Student: The target is a bacterial DinB-like domain-containing protein, possibly just one domain of it. What is its binding site like?

Tutor: It spans helices, strands and a loop, mixing aromatic and aliphatic side chains with many acidic ones and an arginine. All structures and binding changes here are computed predictions, not laboratory measurements.

Student: Here is the target: MENNTSQLNDLMAYIDGVRQKMEEVVAETDPVRELCPGWTIKEAIGHITAWEIVIHKAIRAFTAGDPPHFLHEQDFDRFNAESIRARRSWSLEEVLQEWKDIRSDLRKTIKALNPDLLGEELVLPWGSERTLAELIEILAEHESEHMENILKVTS

And the starting design, a 69-residue minibinder: MLSIYEIQRLTAEEAVRRGLTSSEEVKELFKRILRENGYDEEEFGENAFYKMDLRVLVRRFARERRRRR

In silico complex, binder last:
Amino acid sequence: MENNTSQLNDLMAYIDGVRQKMEEVVAETDPVRELCPGWTIKEAIGHITAWEIVIHKAIRAFTAGDPPHFLHEQDFDRFNAESIRARRSWSLEEVLQEWKDIRSDLRKTIKALNPDLLGEELVLPWGSERTLAELIEILAEHESEHMENILKVTS
Amino acid sequence: MLSIYEIQRLTAEEAVRRGLTSSEEVKELFKRILRENGYDEEEFGENAFYKMDLRVLVRRFARERRRRR
């Protein structure tokens, strides 16, 4: 369907555009700069990547007809802390590479979607019901919000 | 007790009805309704995914309202 295909293309452009801007922000940010307590660019990027993995799993489960992935709704802080801990021994370069690799896989999955699914609702990992298109919007907005917070600290 | 999901829907409905145009206005409305329903407004109203989740819902309801006109 032309309208759904156009919507998919627009979503791809949105996630790509936010990523392109975020890559510029990362390149211009001092890697040892504390952005908030306990976080540098390494922690921010690792955190974003960990949530993209979660969202990618949710999309794949939905398209396969599998049960939705659930994080316990009170476990966000634990998940975030564990995501940082899991990457503590990694170099910044390793975290940036994962960020690129996970996005590449996610883009392949989104690009291959049947566009007619974009309006279908799914249960998101935090318990709400939204459309597949809206989950992809949230993917972009999550990175954009972190990007904006970084710019507030560094500008 | 209303769920966070139900509060998000109420917030989005009122935001569209009132013509609220900024993320900050929508967030402050969300926090007020959370408080009125016994939730810690800072814990829940500042949660990144609940906020983003609400914003996409506001956009959906705004589009639906425009199409009916």

The first candidate is F49L, in binder helix 4, where F49 nestles against target W51, F76, W126, I138 and H142. What happens?

Tutor: It ranks worse. Leucine keeps those neighbors except I138, suggesting that it fills this largely aromatic pocket less completely. The start remains the working design.

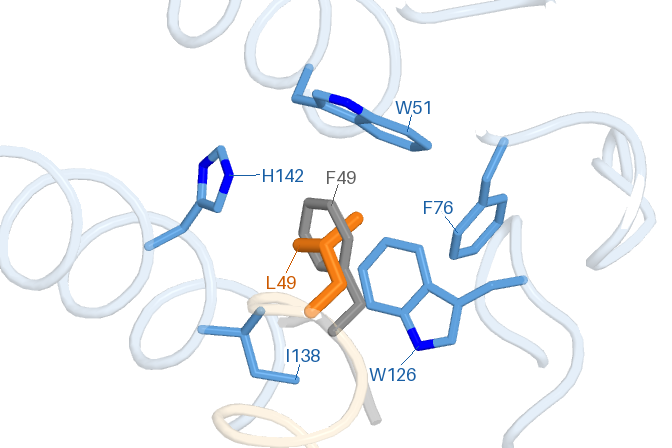
F49L is shown among target W51, F76, W126, I138 and H142, with the old side chain gray, the new one orange and target residues blue. Each close-up shows one of several predicted models, with close polar atoms joined by dashes; the discussion ignores those that don't recur across predictions.

Student: What about N47L, at a binder loop residue resting on target F76?

Tutor: Predicted affinity decreases sharply, and the binder cannot be placed reliably. Leucine should suit an aromatic neighbor, so asparagine may matter for the loop's shape.

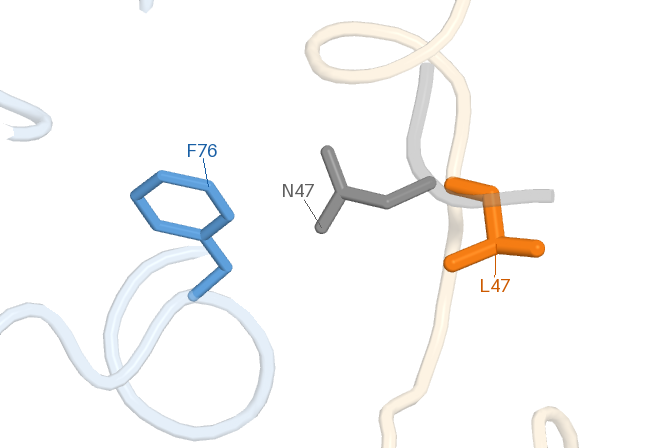
N47L is shown beside target F76.

Student: In helix 4, V56 touches target E134 and I138, and L57 touches target R130. How does V56S+L57F fare?

Tutor: It ranks far worse, with no dependable binding geometry. Serine may sacrifice nonpolar packing, or phenylalanine may crowd R130; the effects cannot be separated.

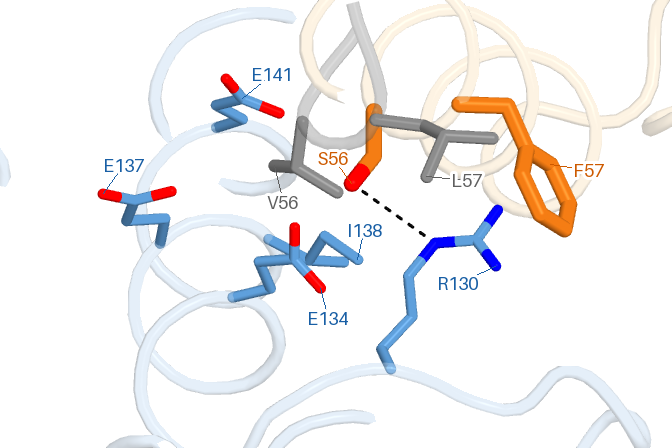
V56S+L57F appears with target R130, E134, E137, I138 and E141.

Student: And Y5H+R59W? Y5, in helix 1, lies against target S128, while R59, in helix 4, forms salt bridges with target E137 and E141.

Tutor: The calculation strongly disfavors it and leaves the docking uncertain. Tryptophan cannot replace those charge pairs, a plausible cause, although histidine may contribute.

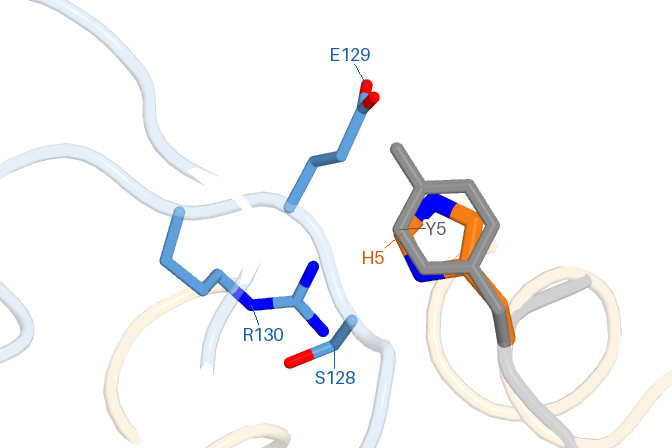
Y5H is overlaid on the earlier design's pose, near target S128, E129 and R130.

Student: F49I+R60H changes the pocket residue and a helix 4 arginine that pairs with target E121 and E134, close to target R130. What follows?

Tutor: It is predicted to bind far worse, and no trustworthy arrangement emerges. Branched isoleucine may fit the pocket poorly, and short, mostly neutral histidine probably forfeits the salt bridges.

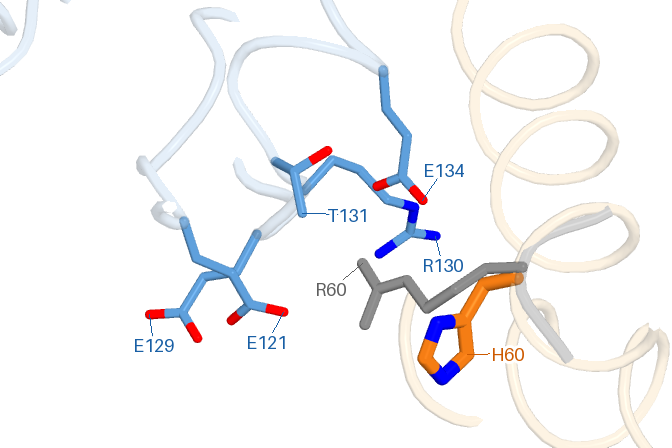
R60H is laid onto the earlier design's pose, with target E121, E129, R130, T131 and E134.

Student: Q8, in helix 1, hydrogen-bonds to target R130. What does Q8R do?

Tutor: The modelled interaction gets much weaker, without a clear placement. Arginine likely replaces a hydrogen-bond acceptor with a positive charge that repels R130.

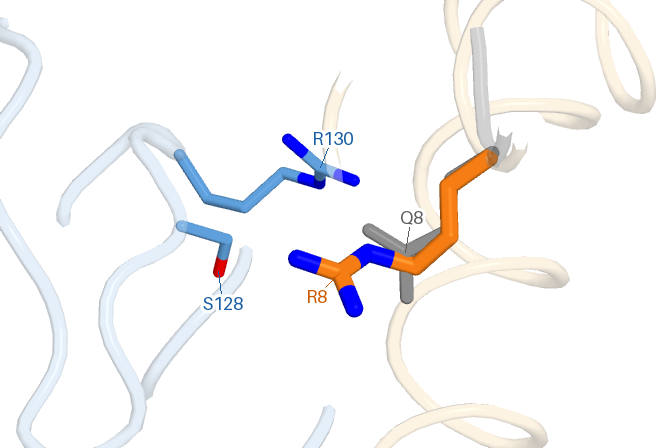
Q8R is superimposed on the earlier design's pose, beside target S128 and R130.

Student: How about F49L+R59K, changing the pocket phenylalanine and the arginine bridging target E137 and E141?

Tutor: That ranks worse. L49 loses target W126 and I138, K59 pairs only with E141, and binder R55 loses its own bridge to E141. Reduced packing and charge pairing could both contribute.

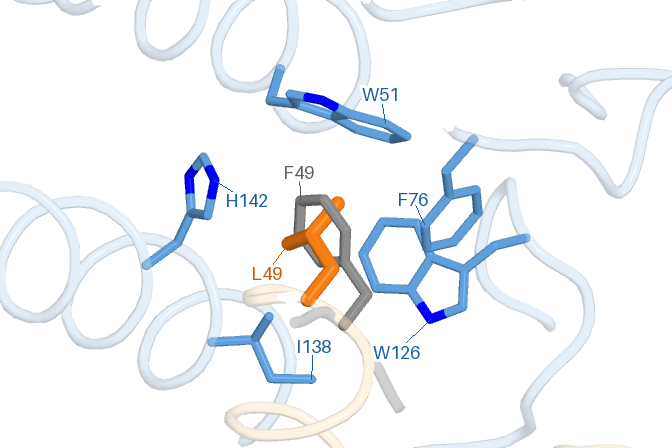
F49L is drawn with target W51, F76, W126, I138 and H142.

Student: Y5F removes the hydroxyl from the ring lying against target S128. What is the result?

Tutor: Predicted affinity increases, and Y5F enters the working design. F5 touches target W126 and G127 as well as S128, so the less polar ring may settle more easily against this stretch.

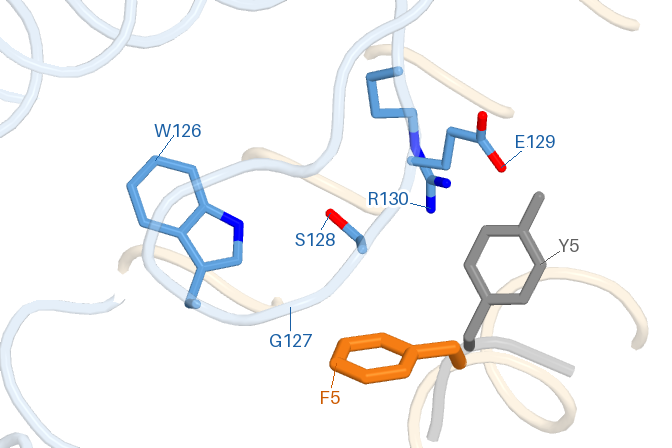
Y5F is shown alongside target W126, G127, S128, E129 and R130.

Student: With F5 in place, F49 contacts target W51, W126, I138 and H142. What about adding a hydroxyl with F49Y?

Tutor: It ranks far worse, and the binder's position becomes uncertain. The pocket may lack room or a hydrogen-bond partner for that hydroxyl.

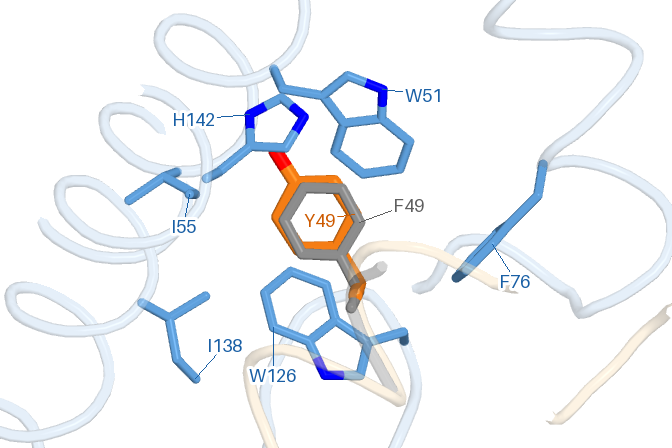
F49Y appears among target W51, I55, F76, W126, I138 and H142.

Student: In helix 4, K51 now pairs with target E145, and L57 leans on target R130. How does K51M+L57F do?

Tutor: It is heavily disfavored, yielding no reliable complex. Methionine cannot form the salt bridge. Both candidates containing L57F fall steeply, which casts suspicion on the bulky ring without isolating it.

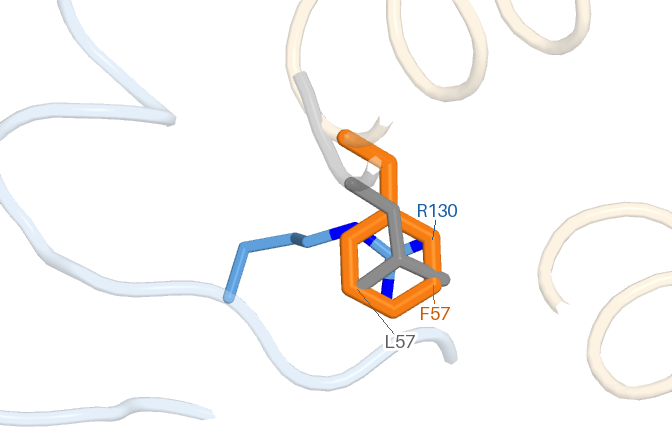
L57F is drawn next to target R130.

Student: What does F49L do in the F5 design, where the phenylalanine meets target W51, W126, I138 and H142?

Tutor: Predicted affinity decreases greatly. Leucine picks up target F76 but loses I138 and H142. New contacts from binder M52 and D53 apparently cannot compensate.

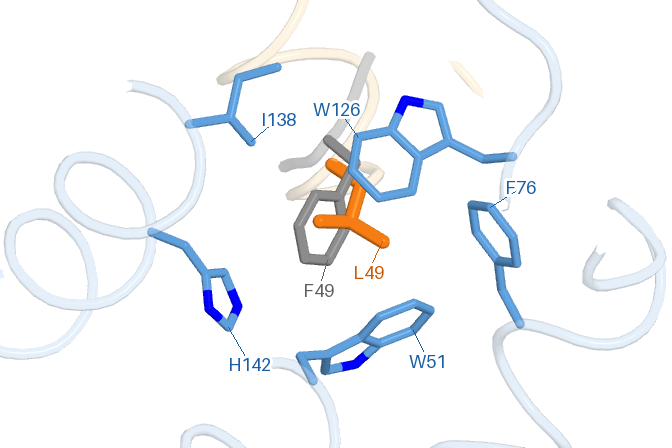
F49L is pictured amid target W51, F76, W126, I138 and H142.

Student: E43R+R69Q changes helix 3 and the binder's tail, at residues with no consistent target contact. How does it rank?

Tutor: It ranks better, and both changes join Y5F in the working design. R43 lies against target E73 and forms salt bridges with E73 and D77, while Q69 finds no regular partner. Reversing the charge near this acidic patch is the likelier explanation, though neither change appears alone.

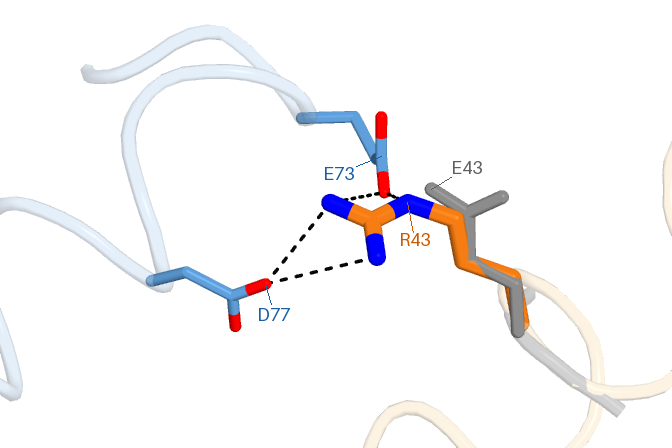
E43R is shown with target E73 and D77.

Student: Y50, in helix 4, now rests against target E73, F76 and W126. What about Y50I?

Tutor: The modelled interaction gets far weaker. I50 makes no lasting target contact, and binder R43 loses its salt bridge to E73. Tyrosine's long ring probably spans a gap that isoleucine cannot.

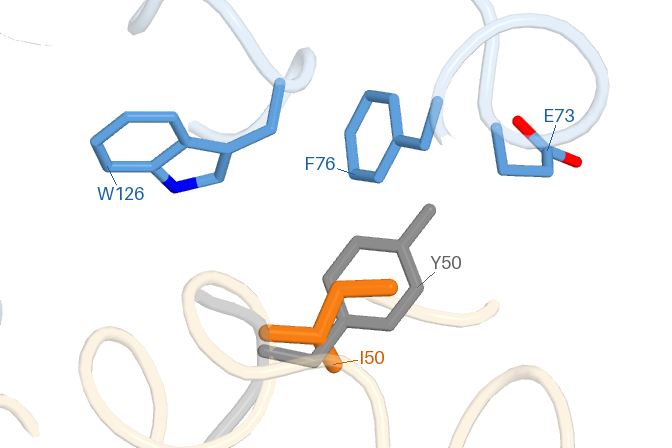
Y50I appears beside target E73, F76 and W126.

Student: And Q8M+F44Y? Q8 hydrogen-bonds to target R130, and F44, in helix 3, touches target E73.

Tutor: This candidate is predicted to bind much worse. Neither new residue engages the target consistently. Methionine lacks glutamine's amide, so the lost hydrogen bond is a reasonable suspect, but F44Y could share the blame.

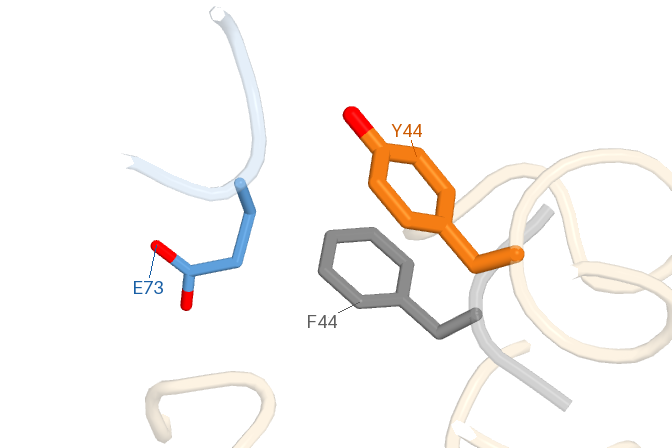
F44Y is drawn near target E73.

Student: F44Y+K51N changes the same neighbor of target E73, plus the lysine paired with target E145. What happens?

Tutor: It ranks about the same, so the working design stays. Y44 touches and hydrogen-bonds to E73, N51 gives up the salt bridge, and binder Y50 loses target F76. Gains and losses may cancel. Since Y44 is tolerated here, Q8M looks more responsible for the previous drop.

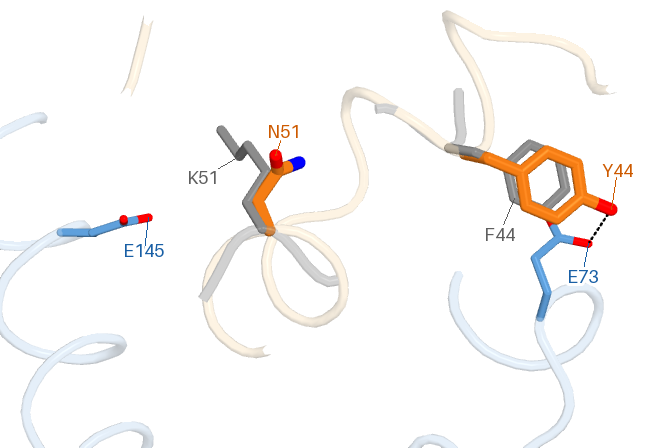
F44Y+K51N is shown with target E73 and E145.

Student: What of N47F+R60M? The loop's N47 touches target F76, and R60 bridges target E121 and E134.

Tutor: The calculation strongly disfavors it and finds no convincing placement. Methionine removes the charge that suits those glutamates, and phenylalanine might disturb the loop; either could be responsible.

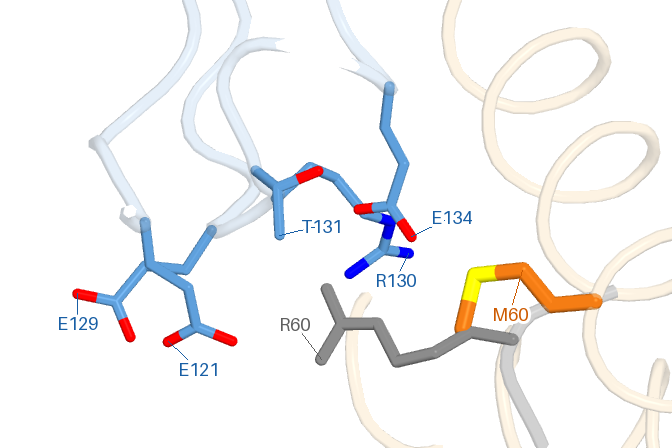
R60M is pictured with target E121, E129, R130, T131 and E134.

Student: With R43 and Q69 present, F49 still meets target W51, W126, I138 and H142. How does F49L fare here?

Tutor: It ranks far worse. Leucine trades I138 for target F76, while binder R43 loses its salt bridge to target E73 and binder Y50 parts from E73. Every L49 variant misses I138, supporting the idea that the pocket needs phenylalanine's reach.

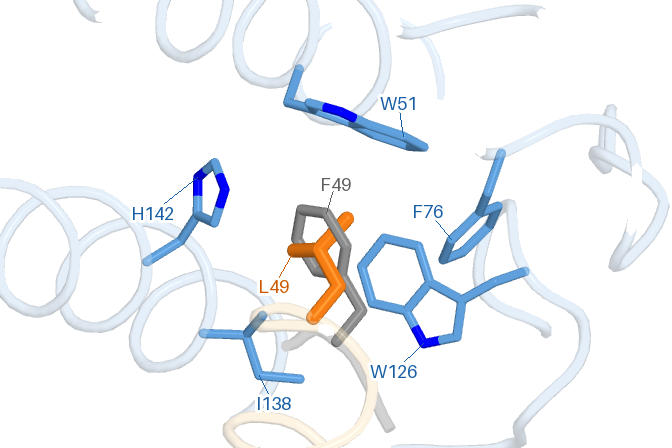
F49L is displayed against target W51, F76, W126, I138 and H142.

Student: Which design is best overall?

Tutor: The one carrying Y5F+E43R+R69Q. It ranks far better than the start, and its interface is predicted with confidence.

Its sequence is: MLSIFEIQRLTAEEAVRRGLTSSEEVKELFKRILRENGYDEERFGENAFYKMDLRVLVRRFARERRRRQ

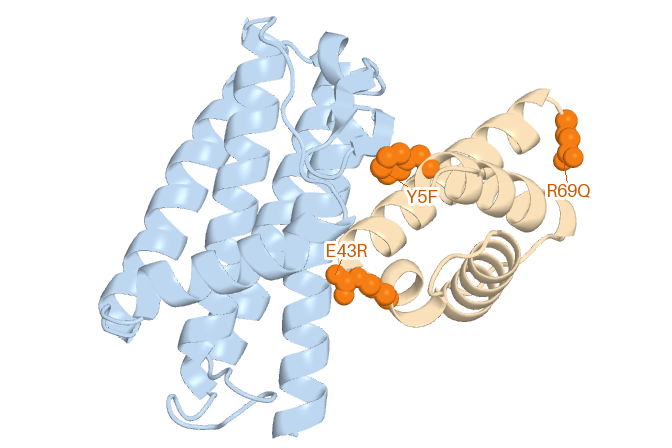
The whole final complex shows the target in pale blue and the binder in pale orange, with the Y5F+E43R+R69Q side chains as orange spheres.

Student: So what does this target want from a binder?

Tutor: The predictions favor an aromatic center: binder F49 against target W51, W126, I138 and H142, and binder Y50 across target E73, F76 and W126. Binder M52, V56 and L57 add nonpolar packing. They also favor phenylalanine at binder position 5, beside target G127 and S128, asparagine at 47, and glutamine at 8, which joins binder D53 in hydrogen-bonding to target R130.

Around that center, the favored design sets positive side chains against the target's acids: R43 with E73 and D77, R55 with E141, R59 with E137 and E141, and R60 with E121 and E134. That evidence comes from contacts and paired changes, so each residue's share is uncertain. Binder positions 44 and 51 seem to allow some variation.

The calculation argues against leucine or tyrosine at binder position 49, isoleucine at 50, leucine at 47 and arginine at 8. More tentatively, it disfavors a bulky ring at 57 and removing the charge at 59 or 60.